# Designing a nanobody against RusA

The target was the endodeoxyribonuclease RusA from Hyphomicrobiales, a member of an enzyme family known for cutting Holliday junctions in DNA.

Target sequence: MIRLELPFPPSVNAMYANGGNKRGRHKTARYKAWMTEAGYRIKDSHRQGLREYSLSVAVKRPDKRCRDIDNLVKPINDLLQGSGIIKNDSHCEQLTLSWDSTLNCECLVCVEPFQLTSREDDHHGERCQ

Starting nanobody: QVQLVESGGGLVQAGGSLTLSCVASGRTSSIKMLGWFRQAPGKEREFVAAIIIILDSTNYADSVKGRFTISRDDAKNTVYLQMNSLKPEETAVYYCAAGEYYDHYFRPRHFAYWGQGTQVTVSS

The two are predicted to dock like this:
């Protein structure tokens, strides 16, 4: 199990902007700053190149605004893939998202292998704490 | 796999300029970092400059900031190093390197692919 304590991620709506003179979308300064800060927290032991994986994300609310928790997942998967923790973000087999006011950090991410060829007696997967 | 081929090395006088090129081929879609290292005789390989592709960010060793510029041309799978105001102590073999994941410390071990190097000689 890979455990990361990360800064509060940007929502997917805060990751992209239309470039003035360019066609299409580009990454925002907020996305780039978050990726850089989160990237400094990655250790070599985290770079396991997982194929199929389970992702658990617990996030502390930063304020009282209404927020869609599922909008926070994309930058996390971008970090996981770009840092060599996972091979491809399309291979997430299980995703758990929660708001958690008891966290000692802004965002807790747990990643573990997921086996596609399950054995019938394999019910002992570890949970992210 | 990825192959990297450097070119543009040579002899230049101190204060002069030189542009290095590195062409990547093979499974280039797996590359997350592209960069340049150098190794002077009797010294360890040291970081010069790199691009983290998803961030479109350029990163430089302190000793070259303001004089060297890294850039890339995606259509040609080519990364460039423009070196200006060259100093004799920058005489070294310059290596192109590519990594399949990014590391914000740019340590050589995180670059999986390396070119054979190109010699840069700066005469006084």
């Amino acid at each position: 199990m890979i455990r990361l304590e990360l800064p509060f991620p940007p929502s997917v709506n805060a990751m992209y902007a239309n470039g003035g003179n360019k066609r299409g979308r580009h990454k925002t300064a907020r996305y780039k700053a978050w990726m850089t800060e989160a990237g400094y927290r990655i250790k070599d032991s985290h770079r396991q190149g997982l194929r199929e994986y389970s992702l658990s994300v617990a996030v502390k609310r930063p304020d009282k605004r209404c927020r869609d928790i599922d909008n926070l997942v994309k930058p996390i998967n971008d970090l996981l893939q770009g840092s060599g923790i996972i091979k491809n973000d399309s291979h997430c087999e299980q995703l758990t998202l929660s708001w958690d006011s008891t966290l000692n950090c802004e965002c807790l991410v747990c990643v573990e292998p997921f086996q596609l060829t399950s054995r019938e007696d394999d019910h002992h997967g570890e949970r992210c704490q | 796999q990825v192959q990297l081929v450097e070119s543009g090395g040579g002899l230049v006088q101190a204060g002069g300029s030189l542009t290095l090129s590195c062409v990547a081929s093979g499974r280039t879609s797996s590359i997350k970092m592209l960069g340049w290292f150098r190794q002077a005789p009797g010294k360890e390989r040291e970081f010069v400059a790199a691009i983290i592709i998803i961030l479109d960010s350029t990163n430089y060793a302190d000793s070259v900031k303001g004089r060297f510029t890294i850039s890339r041309d995606d259509a040609k799978n080519t990364v460039y190093l423009q070196m200006n105001s060259l100093k004799p102590e920058e005489t070294a073999v310059y290596y192109c390197a590519a990594g399949e994941y990014y590391d914000h410390y740019f340590r050589p071990r995180h670059f999986a692919y390396w070119g054979q190097g190109t010699q840069v000689t700066v005469s006084s």

Numbering is sequential along each chain, rather than following an antibody scheme, and all mutations are in the binder. The site was largely helical, including target Tyr31, Met35, Tyr40 and Asp44, with loop residues such as Arg47 alongside. The nanobody met it mainly through its CDR3 loop, with help from CDR2. All structures and binding effects described here were computed, and none was measured.

## 1. K32Q+Y101E

The variant with K32Q+Y101E was predicted to bind far worse than the starting design. Binder Lys32 in CDR1 had only grazed target Gly82, whereas Tyr101 in CDR3 had rested against target Arg47, Ser83 and Gly84. No reliable pose emerged. Losing the aromatic ring was a plausible cause, but the mutations were not tested separately.

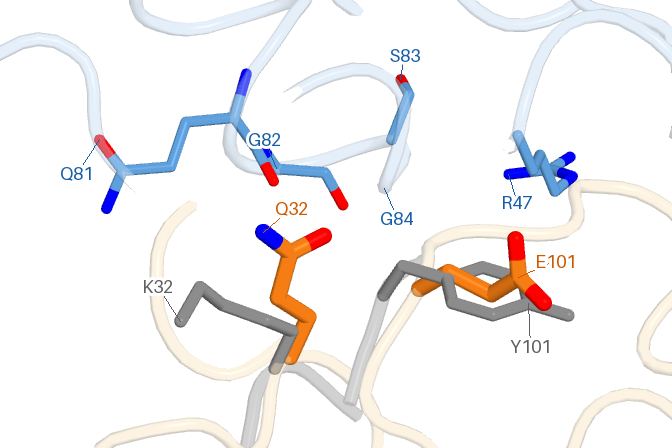
Y101E and K32Q laid onto the earlier pose near target Arg47, Gly82, Ser83 and Gly84, with old side chains gray, new ones orange and target residues blue. In every panel, a dashed line is a polar contact in that particular model; only those that persist from model to model count as bonds in the text.

## 2. L55T+Y102R

With L55T+Y102R, predicted binding was also far worse. Leu55 in CDR2 had covered target Tyr31 and Met35, and Tyr102 in CDR3 had lain against target Met35 and Gly82. The variant could not be placed with confidence, perhaps because both replacements brought polar groups to a largely nonpolar patch.

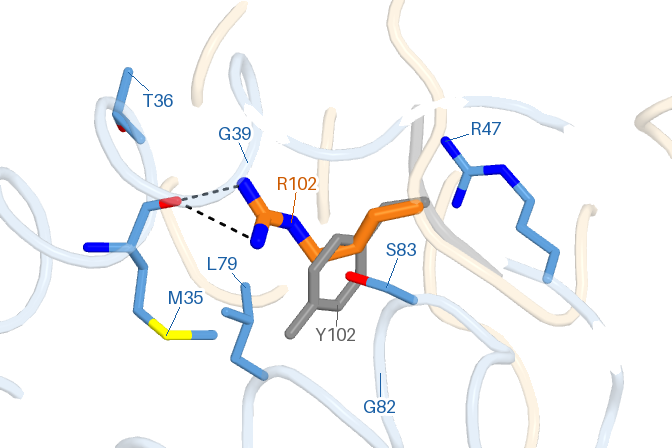
Y102R with target Met35, Gly39, Leu79 and Gly82.

## 3. A112S

A112S left predicted binding about the same. Neither alanine nor serine at this CDR3 position kept contact with the target. Binder Tyr105 gained a hydrogen bond to the backbone of target Tyr40, but the starting design remained the running best.

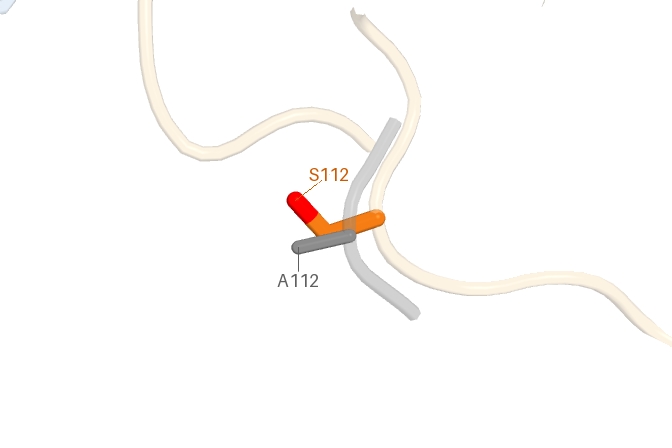
A112S, with no target residue close enough to be drawn.

## 4. K32R+D56Y

The pair K32R+D56Y was predicted to bind worse. Binder Lys32 had brushed target Gly82, and Asp56 in CDR2 had just reached the target's own Lys32. The variant had no dependable pose, and such faint starting contacts did not explain why.

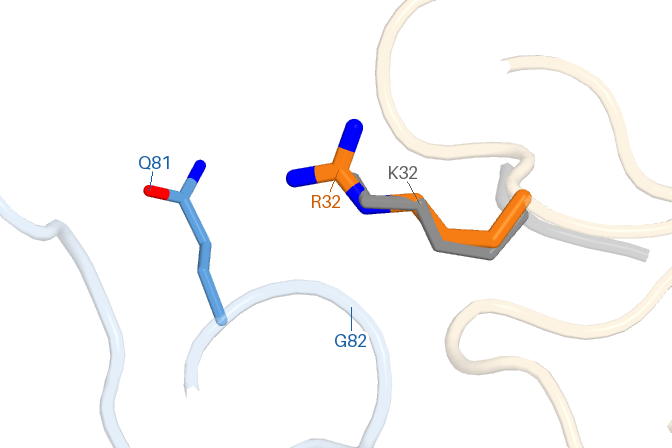
K32R with target Gln81 and Gly82.

## 5. H104I

H104I was predicted to bind better and became the running best. In CDR3, isoleucine lay against target Thr36, Gly39 and Tyr40, just as histidine had, although binder Tyr102 lost contact with target Met35. Glycine leaves an exposed patch on a helix, and a nonpolar side chain probably covered it more favorably than a polar ring.

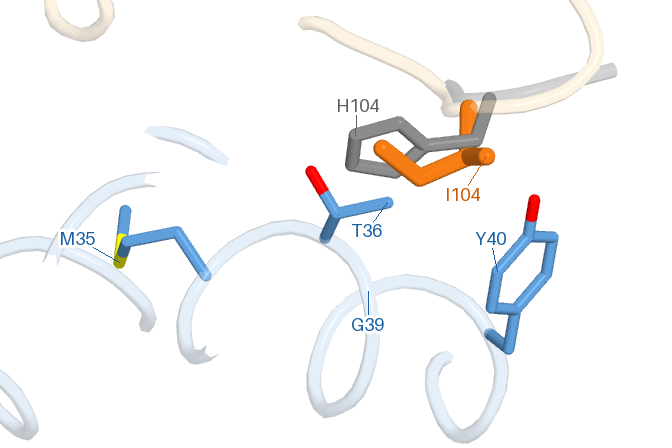
H104I with target Met35, Thr36, Gly39 and Tyr40.

## 6. Y102W+Y105R

Adding Y102W+Y105R gave a design predicted to bind far better, and both mutations were carried forward. Trp102 kept the backbone hydrogen bond and packing with target Gly82 and extended across Met35, Gly39 and Leu79, though a backbone bond to target Arg47 dropped out of this model.

Arg105, also in CDR3, stayed against target Tyr40 and added hydrogen bonds to the backbone of Tyr40 and Ile42, despite nearing the positive Arg47. Broader nonpolar burial and the new bonds could both have helped.

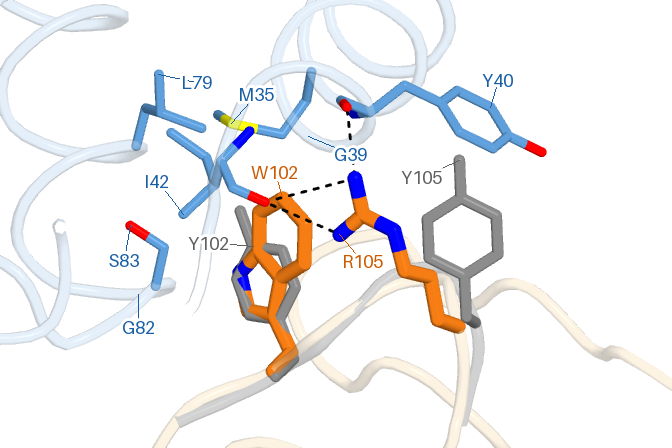
Y102W and Y105R with target Met35, Gly39, Tyr40, Ile42, Leu79 and Gly82.

## 7. R105E+R109F

R105E+R109F was predicted to bind worse than the new running best. Glu105 kept none of the arginine's contacts; unlike arginine, a charged glutamate cannot donate hydrogen bonds to backbone carbonyls. Further along CDR3, Phe109 gave up a salt bridge to target Asp44 and hardly reached it. Either loss could have been responsible.

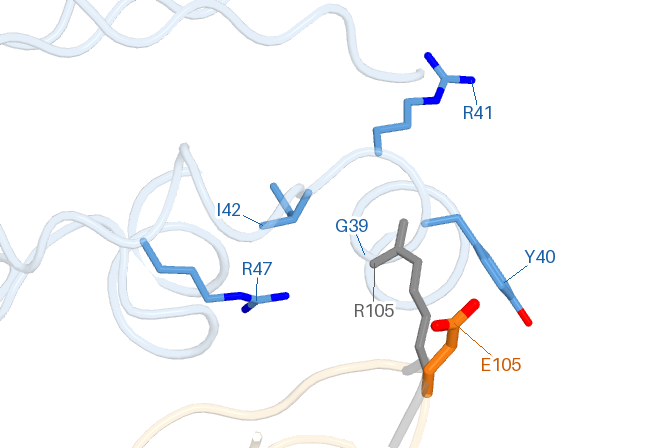
R105E with target Tyr40, Ile42 and Arg47.

## 8. Y101H+H110W

For Y101H+H110W, the prediction was worse binding. His101 still met target Ser83 and Gly84 but lost the tyrosine's contact with Arg47. Trp110 in CDR3 preserved a hydrogen bond to target Asp44 and added packing against Asp44 and Arg47. The smaller ring at 101 may have cost more than this gained, or the tryptophan itself may have fitted poorly.

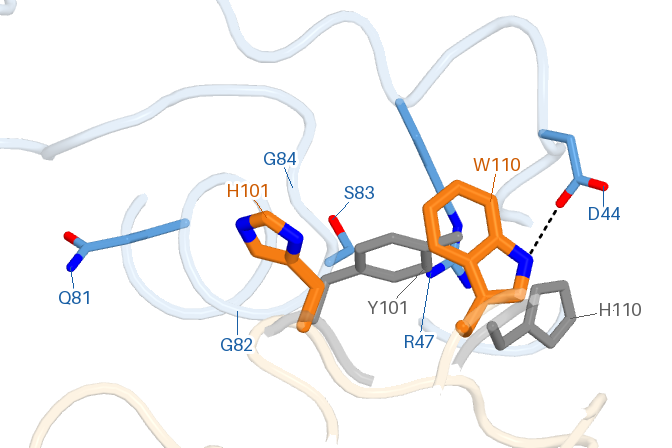
Y101H and H110W with target Asp44, Arg47, Ser83 and Gly84.

## 9. I104H

The reversion I104H was predicted to bind worse. Isoleucine had touched target Gly39 and Tyr40, while histidine reached only Tyr40. Binder Arg105 also lost its bonds to the target backbone, and Leu55 its backbone bond to target Lys32. Isoleucine's advantage thus held alongside Trp102 and Arg105.

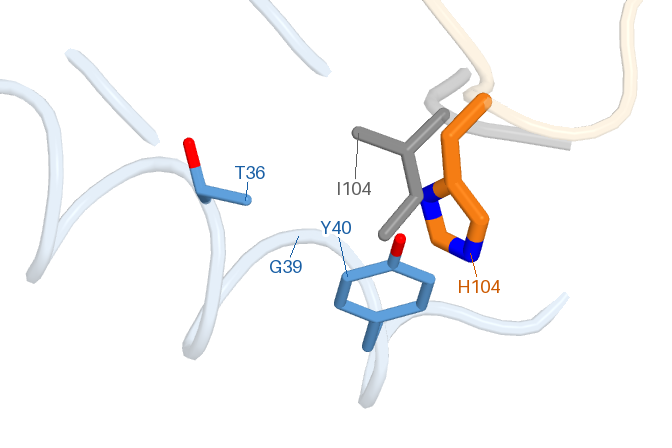
I104H with target Thr36, Gly39 and Tyr40.

## 10. I104Y

I104Y made predicted binding far worse. Tyrosine spread beyond target Gly39 and Tyr40 to Met35 and Thr36, but binder Arg105 lost its bond to the Tyr40 backbone. Wider contact did not mean a better fit, possibly because the bulky ring disturbed how CDR3 sat on the helix.

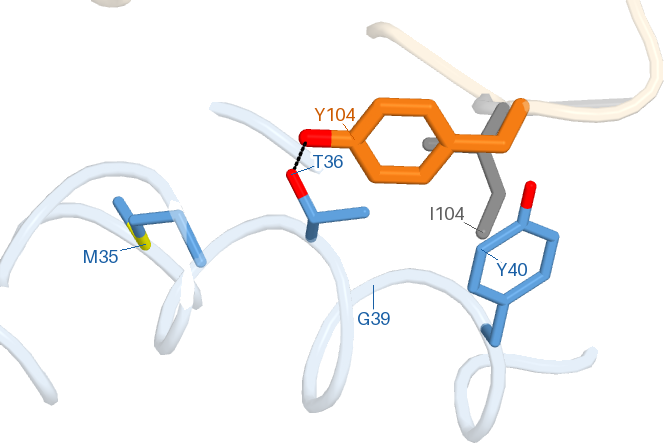
I104Y with target Met35, Thr36, Gly39 and Tyr40.

## 11. Y101R+D103T

The Y101R+D103T variant was predicted to bind far worse. Tyr101 and Asp103 in CDR3 had both engaged target Arg47, one by packing and the other through a salt bridge. No trustworthy pose was found. Removing a negative charge and adding a positive one beside that arginine was probably unfavorable.

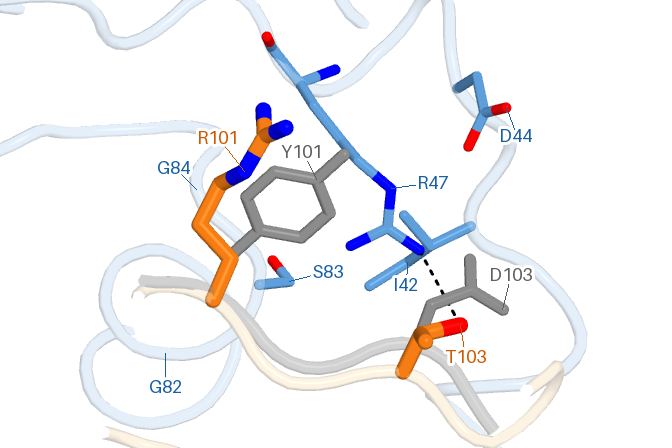
Y101R and D103T with target Asp44, Arg47, Ser83 and Gly84.

## 12. L55Y

Predicted binding was essentially unchanged by L55Y, so leucine stayed. Tyrosine covered the same target residues, Tyr31, Lys32 and Met35. Its backbone bond to target Lys32 disappeared, while binder Ile54 gained one to target Lys27. This spot seemed to tolerate a larger ring without rewarding it.

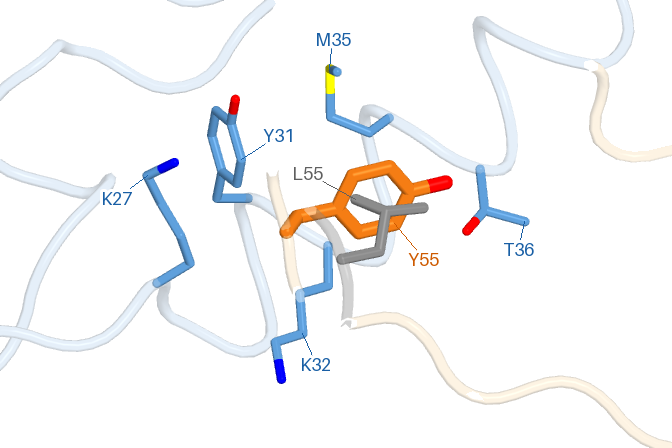
L55Y with target Lys27, Tyr31, Lys32 and Met35.

## 13. L55I+S57K

L55I+S57K was predicted to bind better and took over as the running best. Ile55 retained leucine's packing on target Tyr31, Lys32 and Met35, without the backbone bond. Lys57 grazed target Thr36, where serine had made no lasting contact. Elsewhere, binder Ile54 settled against target Tyr31 and Arg107 formed a salt bridge with target Asp44, while Arg105 lost its bond to target Ile42. A subtle reseating of CDR2 may have helped, but neither mutation could be credited alone.

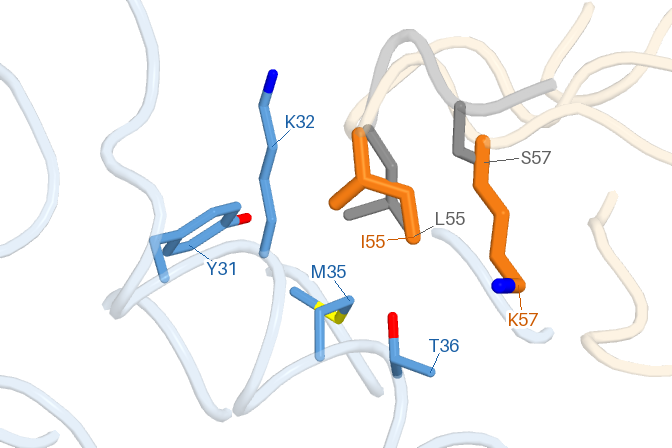
L55I and S57K with target Tyr31, Lys32, Met35 and Thr36.

## 14. I104T

With I104T, the nanobody was predicted to bind far worse. Threonine kept contact with target Tyr40 but lost Thr36 and Gly39. Binder Arg105 left target Tyr40 and replaced Arg107 in a salt bridge with target Asp44. Threonine is branched like isoleucine but smaller and polar, so together with histidine and tyrosine it suggested that both shape and nonpolar character mattered here.

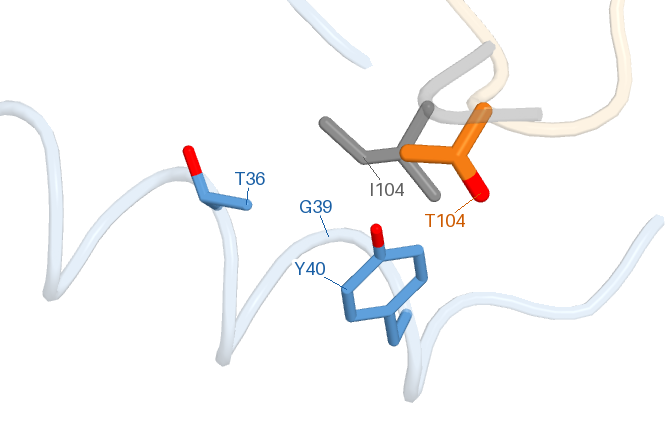
I104T with target Thr36, Gly39 and Tyr40.

## 15. I54K

I54K was predicted to bind far worse. In CDR2, isoleucine had rested on target Tyr31 and Asp78. Lysine lost both contacts and, despite a backbone hydrogen bond to target Lys27, brought its charge close to target Lys74. Lost packing and repulsion were the likely costs.

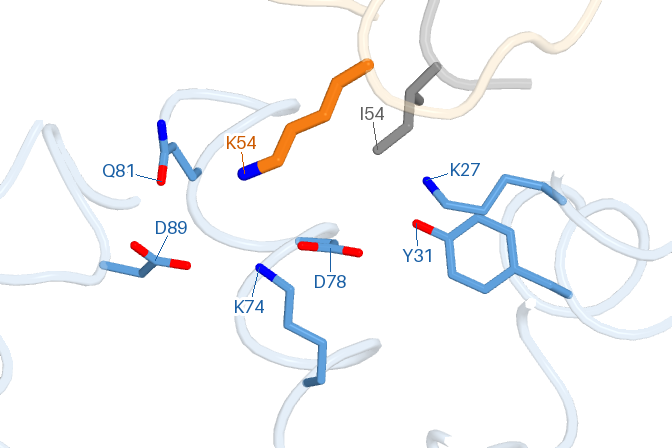
I54K with target Lys27, Tyr31, Lys74 and Asp78.

## What the target wants

The best design came from trial 13 and carried L55I+S57K+Y102W+H104I+Y105R. It had a confidently modelled interface and was predicted to bind far better than the start.

Final nanobody: QVQLVESGGGLVQAGGSLTLSCVASGRTSSIKMLGWFRQAPGKEREFVAAIIIIIDKTNYADSVKGRFTISRDDAKNTVYLQMNSLKPEETAVYYCAAGEYWDIRFRPRHFAYWGQGTQVTVSS

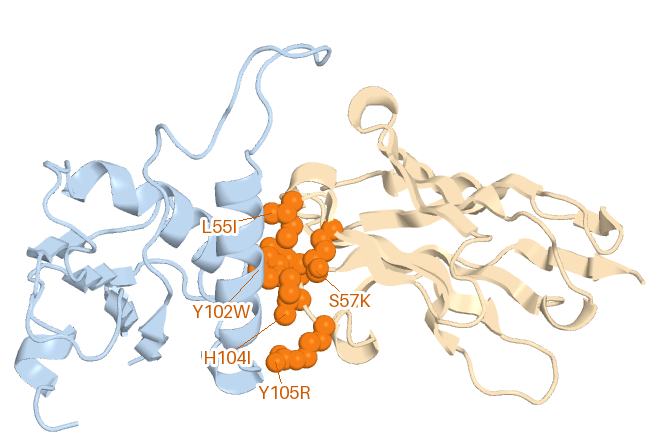
The final complex, with the target pale blue, the binder pale orange and side chains that differ from the start as orange spheres.

The predictions favored a nonpolar center. The clearest preference was for isoleucine at binder position 104, over target Thr36, Gly39 and Tyr40. Beside it, the best design placed a large aromatic, Trp102, across target Met35, Gly39, Leu79 and Gly82, and nonpolar side chains at 54 and 55 against target Tyr31.

Around that center, the predictions favored keeping binder Tyr101 and Asp103 at target Arg47, Arg105 along target Tyr40, and Arg107, Arg109 and His110 facing target Asp44. This evidence was less direct, coming from paired mutations or contacts alone.

The predictions argued against histidine, tyrosine or threonine at 104, lysine at 54 and, less certainly, charged replacements at 101 or 102 and glutamate at 105. Extra bulk at 55 brought no predicted gain.